# Shaping a nanobody against a FimD/PapC C-terminal domain

The target is a FimD/PapC C-terminal domain-containing protein from Enterobacterales, and the binder is a 122-residue nanobody. All structures and outcomes here come from computation, with none measured in an experiment.

Target sequence: SFNSAKVRFIQQSLMTLTHRGKPVPFGAMVSRDDNGSDTIVGEDGEVYLSGLSPAGTLKIQWGEGSDKQCSVKYQLPESKQPLLRLKTECI

Starting nanobody: QVQLVESGGGLVQAGASLRLSCAASGSVFDFDYEVTGWYRQAPGKQRELVAAISNDSHLKNYADSVKGRFTISRDRAKNMVYLQMNSLKPEDTAVYYCNFFEFDFFVDEISWGQGTQVTVSS

Residues are numbered sequentially along each chain, not by an antibody scheme. The nanobody starts with Val35 of CDR1 and Ala52, Leu59 and Asn61 of CDR2 gathered around target Phe26. In CDR3, Phe101 lies against target Thr39, Ile40 and Tyr48. The framework takes part too, with Tyr39, Arg47 and Trp112 covering target Met29.

Each design makes replacements in the best nanobody so far, called the parent, and is compared with it.

## Design 1

Val35Trp, Leu59Asp, Phe101Trp and Phe105Glu make the modelled interaction much weaker. No reliable pose emerges, so only the old contacts offer clues. Binder Val35 and Phe101 both touch target Ile40, where tryptophans may be too bulky. Asp59 would put a negative charge beside target Phe26 and Glu43.

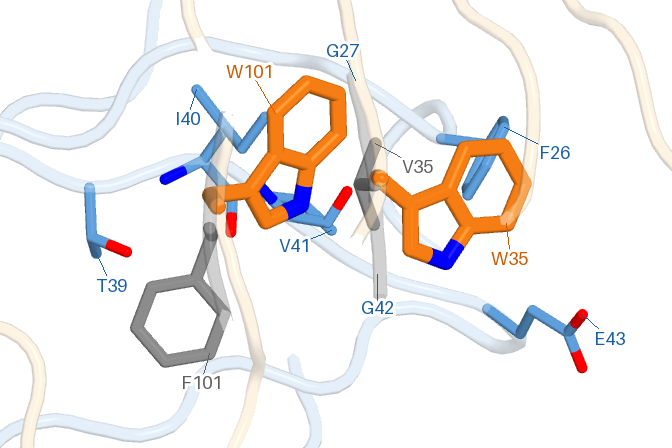
Phe101Trp and Val35Trp laid onto the parent's pose near target Phe26, Thr39 and Ile40, with old side chains gray, new ones orange and target residues blue. Each close-up shows one of several predicted models, with close polar atoms joined by dashes; the text counts only contacts that most of the models share.

## Design 2

With Ile53Leu, Ser54Asp, Phe103Val and Phe105Val, the modelled interaction weakens sharply. In CDR3, the phenylalanines rest on target Tyr48 and Gln12, whereas the valines only graze the surface. Asp54 in CDR2 meets target Phe26 but sits near Glu43, which probably repels it. The pose also shifts.

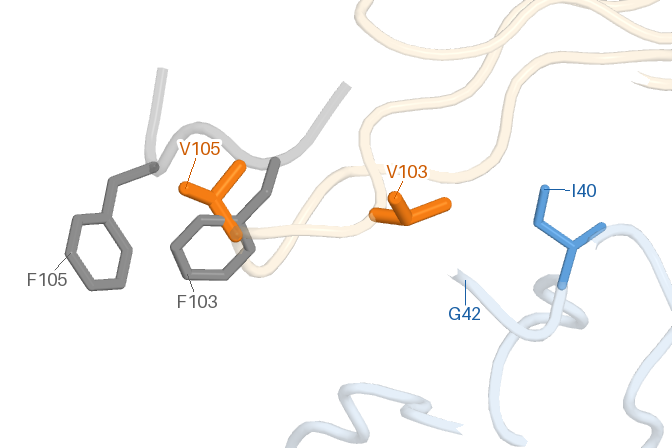
Phe105Val and Phe103Val near target Ile40 and Gly42, with the old binder laid onto the new pose.

## Design 3

Asp108Phe and Ile110Asn, both in CDR3, make the modelled interaction much stronger. Asp108 hardly reaches the target, but Phe108 settles against target Tyr48 and Ser50. Ile110 has no lasting contact, while the amide of Asn110 hydrogen-bonds to the backbone of target Asp38. Added packing and the new bond plausibly both help, though their shares are unknown. This design becomes the parent.

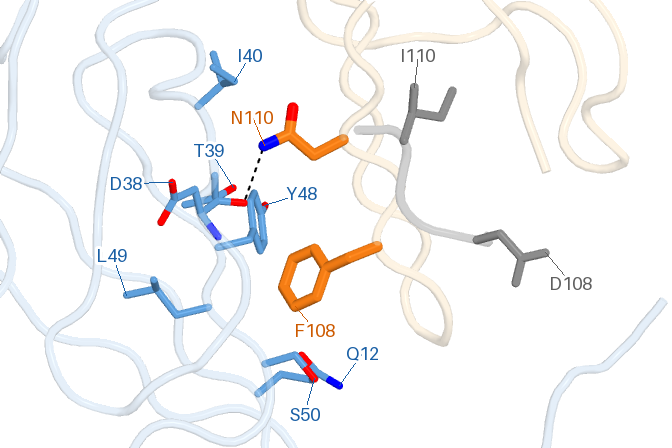
Asp108Phe and Ile110Asn near target Asp38, Tyr48 and Ser50, with the old binder laid onto the new pose.

## Design 4

The replacements Ser54Thr, Phe101Trp, Val107Pro and Phe108Leu give a far weaker modelled interaction. Trp101 leaves target Thr39, spreads over Ile40, Val41 and Gly42, and bonds to the backbone of Glu46. Thr54 and Pro107 gain contacts too, but Leu108 loses its hold on target Tyr48 and Ser50. The pose moves, so the new contacts may come at the cost of the overall fit.

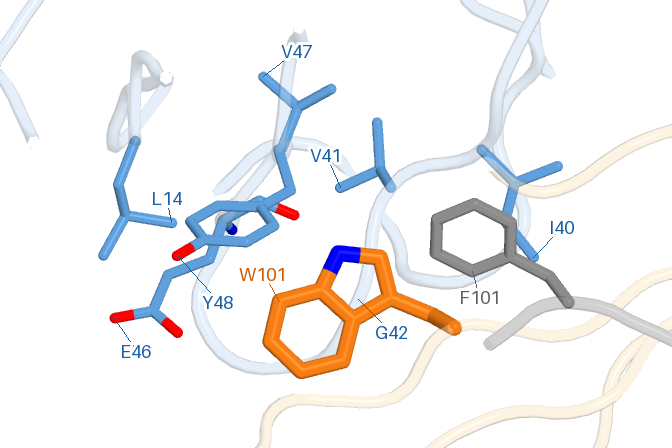
Phe101Trp near target Ile40, Val41, Gly42 and Glu46.

## Design 5

The modelled interaction gets weaker with Ile53Tyr, Asn61Leu, Phe106Trp and Phe108Ile. Leu61 still touches target Phe26, but its hydrocarbon side chain cannot make asparagine's hydrogen bond to that residue's backbone. Ile108 loses the packing against target Tyr48 and Ser50. Trp106 reaches target Gln12 in a shifted pose, apparently too little to compensate.

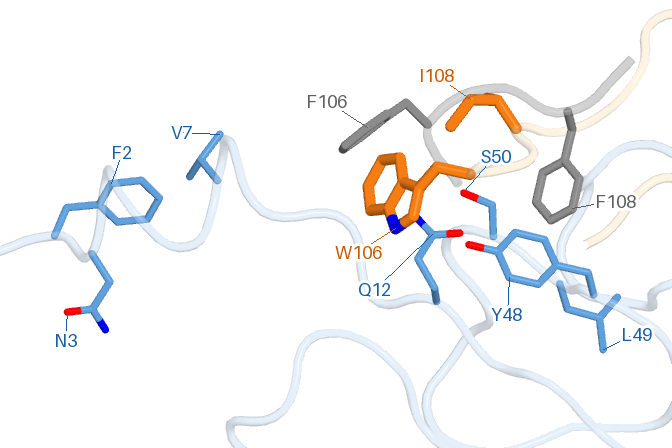
Phe108Ile and Phe106Trp near target Gln12, Tyr48 and Ser50.

## Design 6

Ile53Gly and Phe108Ile weaken the modelled interaction greatly. Ile108 again finds no stable partner, the pose shifts, and binder Asn110 loses its bond to target Asp38. Position 53 only brushes target Phe26 before and after, though glycine could loosen CDR2.

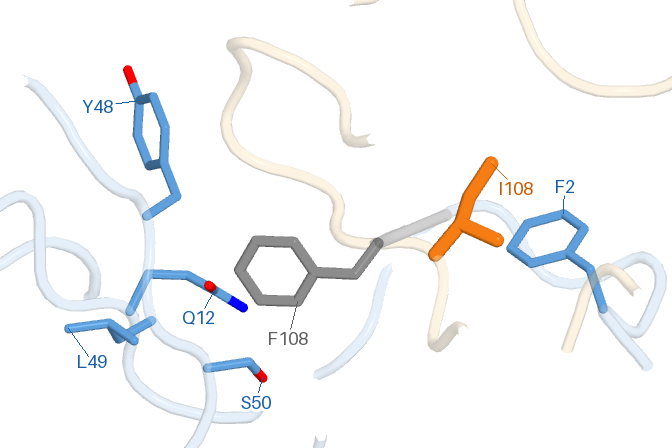
Phe108Ile near target Tyr48, Leu49 and Ser50.

## Design 7

Asp30Ser, His58Gly, Phe101Leu and Phe108Tyr leave the modelled interaction weaker. Glycine removes the hydrogen bond from binder His58 to target Glu43. Leu101 keeps target Ile40 but lets go of Thr39, and Tyr108 keeps target Tyr48 but not Ser50. Several modest losses may be adding up.

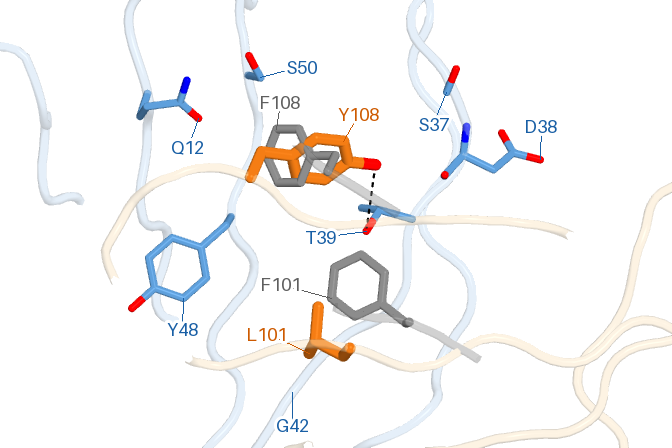
Phe108Tyr and Phe101Leu near target Thr39, Tyr48 and Ser50.

## Design 8

After Phe101Tyr and Val107Ala, the modelled interaction is about the same. Tyr101 preserves the ring's packing on target Thr39 and Ile40 and adds a hydrogen bond to Thr39. Such a bond may gain little when it merely replaces bonds to water. Position 107 has no regular contact either way. The parent stays.

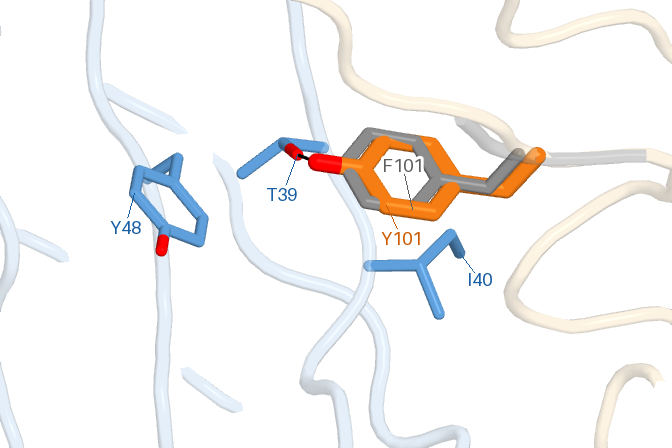
Phe101Tyr near target Thr39, Ile40 and Tyr48.

## Design 9

Leu59Val and Phe108Pro produce a weaker modelled interaction. Val59 retains target Phe26 and Glu43, but neighbouring binder His58 loses its bond to Glu43, and binder Asp56 comes close to that like charge. Pro108 touches target Ser50 without covering Tyr48. Either region could account for the decline.

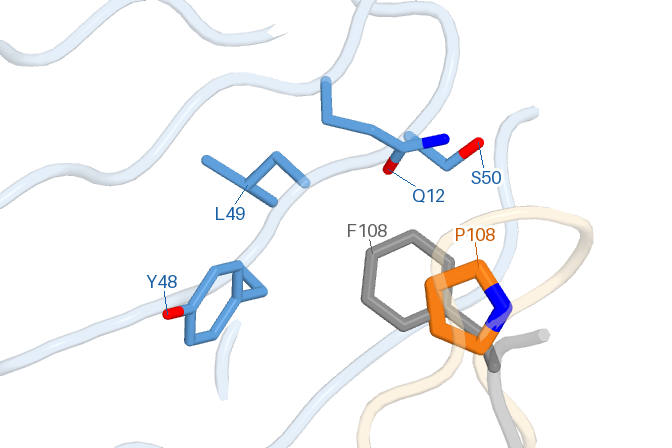
Phe108Pro near target Tyr48 and Ser50.

## Design 10

With Val35Phe, His58Thr, Phe106Tyr and Val107Thr, the modelled interaction is much weaker. Phe35 keeps target Phe26 and Ile40 and extends to Gly42, while Tyr106 reaches target Pro82 and Leu83. However, Thr58 drops the bond to target Glu43, and the pose shifts. A ring at position 35 may be wedging the surfaces out of register.

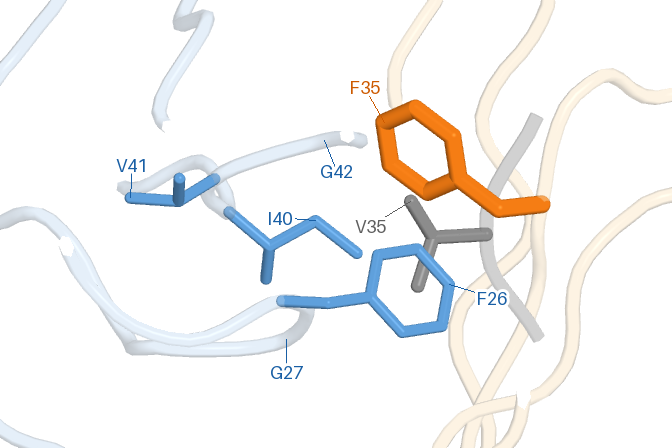
Val35Phe near target Phe26, Ile40 and Gly42.

## Design 11

Phe106Tyr and Phe108Leu leave the modelled interaction essentially unchanged. Tyr106 just skims target Gln12. Leu108 trades firm packing for light touches around target Tyr48 and Ser50, and the contacts do not explain why this costs so little. A ring at 108 is evidently not indispensable here. The parent is kept.

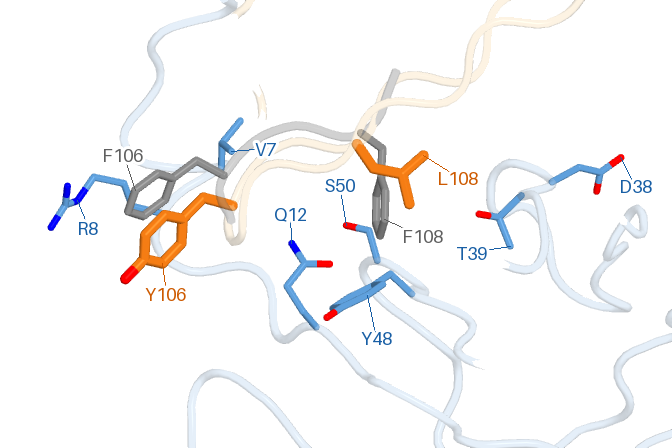
Phe108Leu and Phe106Tyr near target Gln12, Tyr48 and Ser50.

## Design 12

The modelled interaction weakens greatly under His58Gln, Phe101Trp, Phe103Leu and Phe106Trp. Gln58 loses the bond to target Glu43, and Leu103 keeps target Tyr48 but not Gln12. Trp101 retains target Thr39 and Ile40, yet binder Asn99 comes off Ile40 and binder Asn110 loses its bond to target Asp38. The larger ring may be displacing its neighbours.

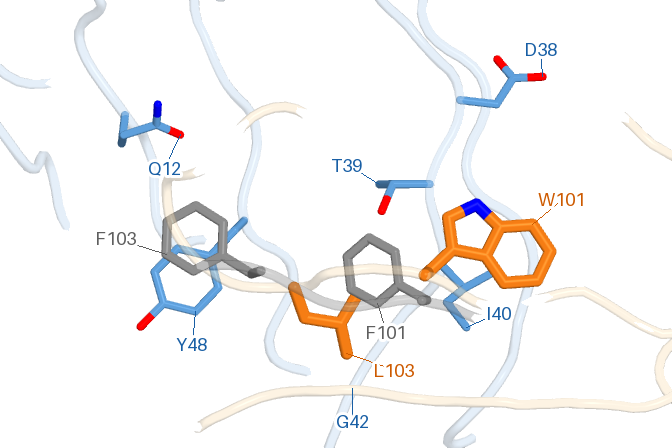
Phe101Trp and Phe103Leu near target Thr39, Ile40 and Tyr48.

## Design 13

Phe29Val, Ser54Thr, Asn61Trp and Phe103Arg result in a far weaker modelled interaction. Arg103 forms a salt bridge with target Glu46 while still touching Tyr48. But Trp61 forfeits the backbone hydrogen bond at target Phe26, and in the shifted pose binder Val35 leaves target Ile40. The salt bridge seems unable to offset this disturbance.

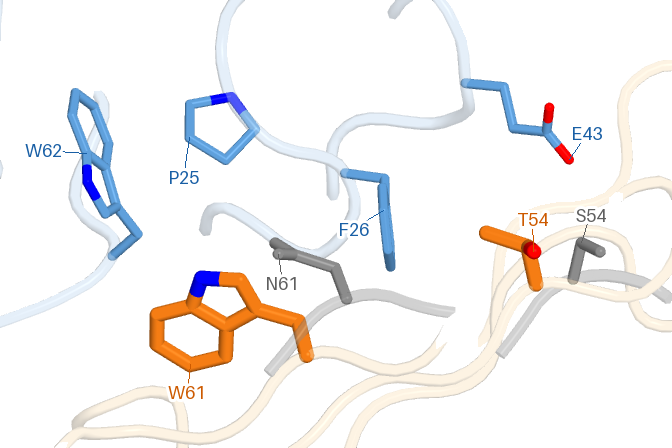
Asn61Trp and Ser54Thr near target Phe26 and Glu43.

## Design 14

Phe29Leu and Phe101Leu make the modelled interaction much weaker. Leu101 gives up the packing on target Thr39 and Ile40 and makes only glancing contact. Binder Glu34 approaches target Glu46, a likely repulsion. Position 29 has no consistent contact before or after, so any effect it has is probably through the shape of CDR1.

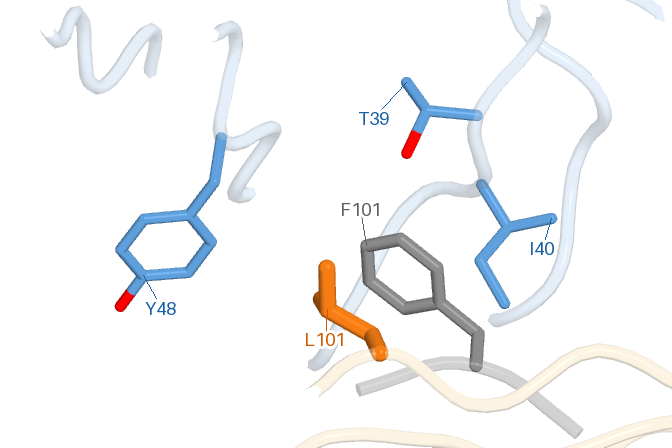
Phe101Leu near target Thr39, Ile40 and Tyr48.

## Design 15

With Tyr33Lys, Phe101Leu, Phe103Val and Phe106Asp, the modelled interaction gets stronger. Tyr33 in CDR1 has no steady partner, whereas Lys33 forms a salt bridge with target Glu46. Leu101 now fits against target Ile40 and Tyr48, Val103 stays on Tyr48, and Asp106 touches target Leu83. In the framework, Arg47 gains a salt bridge with target Asp38, while Gln46 loses its bonds to target Gln61 and Glu64.

Leu101 and Val103 have each appeared in designs predicted to be weaker, so their value seems to depend on context. Charge pairing is a plausible source of the gain, but no replacement is isolated. This design becomes the parent.

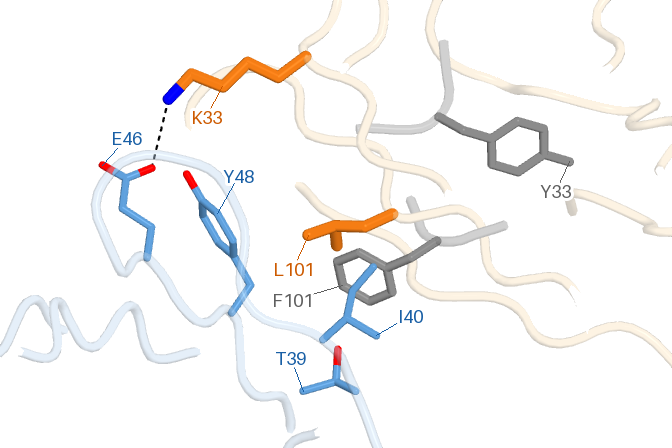
Phe101Leu and Tyr33Lys near target Ile40, Glu46 and Tyr48.

## Design 16

Ser54Thr and Asn99Thr weaken the modelled interaction. Position 54 touches target Phe26 with either side chain. Asn99 in CDR3 rests on target Ile40, which the shorter threonine scarcely reaches. Binder Leu101 also loses target Ile40 and binder Val103 loses target Tyr48, suggesting that CDR3 sits less snugly.

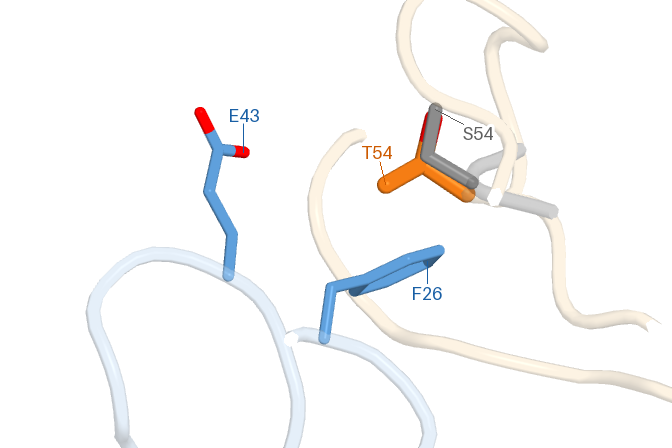
Ser54Thr near target Phe26 and Glu43.

## Design 17

Ala52Gly, Leu59Phe, Asn99Gln and Asn110Glu give a much weaker modelled interaction. No dependable pose is found. In the parent, binder Ala52 and Leu59 flank target Phe26, so glycine could leave a gap and phenylalanine could crowd it. Asn110 bonds to target Asp38 and Thr39, and glutamate would swap its hydrogen-bond donor for a negative charge near an acid.

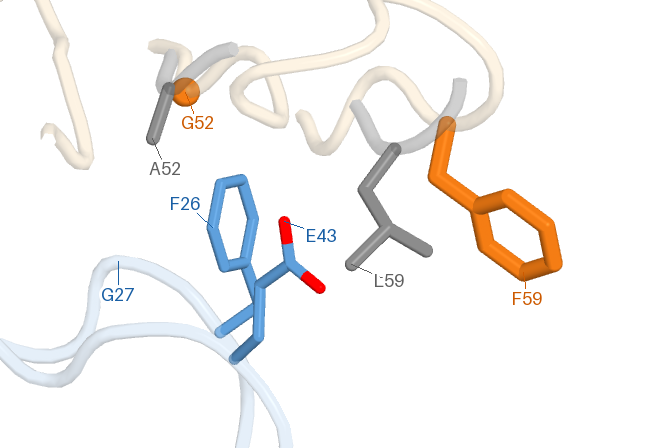
Leu59Phe and Ala52Gly laid onto the parent's pose near target Phe26, Gly27 and Glu43.

## Design 18

Under Val35Asn, Ser54Gln, Phe105Trp and Asn110His, the modelled interaction weakens sharply. Polar Asn35 keeps target Phe26 but loses Ile40. His110 touches target Thr39 without either of asparagine's hydrogen bonds, and binder Arg47 loses its salt bridge as the pose shifts. Trp105 packs broadly on target Val7, Tyr48, Pro82 and Leu83, apparently without repaying these losses.

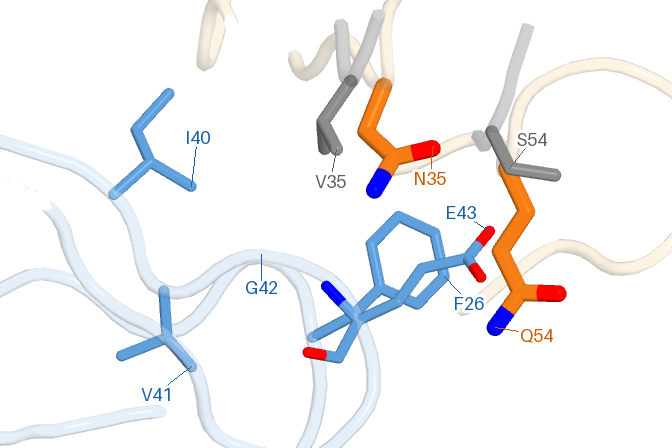
Val35Asn and Ser54Gln near target Phe26, Ile40 and Glu43.

## What this target wants

Design 15 is the best overall, with a confidently predicted interface and a much stronger modelled interaction than the start. It carries Asp108Phe and Ile110Asn from design 3, plus Tyr33Lys, Phe101Leu, Phe103Val and Phe106Asp.

Final nanobody: QVQLVESGGGLVQAGASLRLSCAASGSVFDFDKEVTGWYRQAPGKQRELVAAISNDSHLKNYADSVKGRFTISRDRAKNMVYLQMNSLKPEDTAVYYCNFLEVDFDVFENSWGQGTQVTVSS

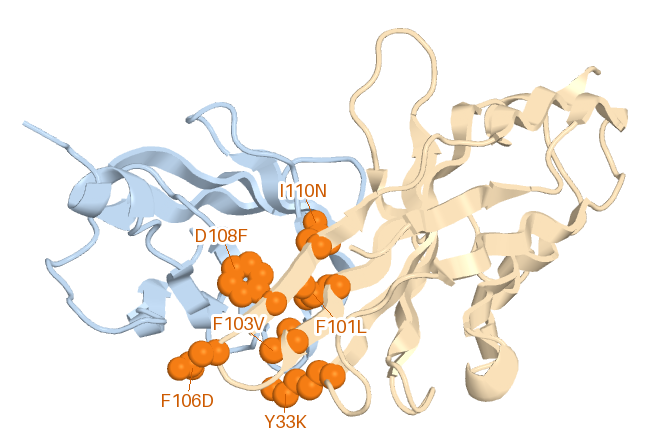
The final complex, with the target pale blue, the binder pale orange and side chains that differ from the start as orange spheres.

The predictions favor close, mostly hydrophobic cover of target Phe26, Ile40 and Tyr48. Around Phe26, that means compact binder side chains (Val35, Ala52, Ser54 and Leu59), with Asn61 bonding to the target backbone. Target Ile40 and Tyr48 are covered by binder Asn99, Leu101, Val103 and Phe108, although leucine at 108 is tolerated in one setting. Framework Tyr39, Arg47 and Trp112 continue the packing over target Met29.

At the polar edges, the predictions favor a small amide at binder position 110 for target Asp38 and Thr39, and positive charges facing the target's acids: binder Lys33 at Glu46 and binder Arg47 at Asp38.

They disfavor designs with tryptophan at binder position 101, a ring or polar group at 35, isoleucine at 108, replacements of Asn61 or Asn110, or extra negative charge near target Glu43. Because the replacements all come in groups, these are patterns rather than separately established effects. Throughout, keeping the central packing and backbone hydrogen bonds appears to matter more than adding contact area.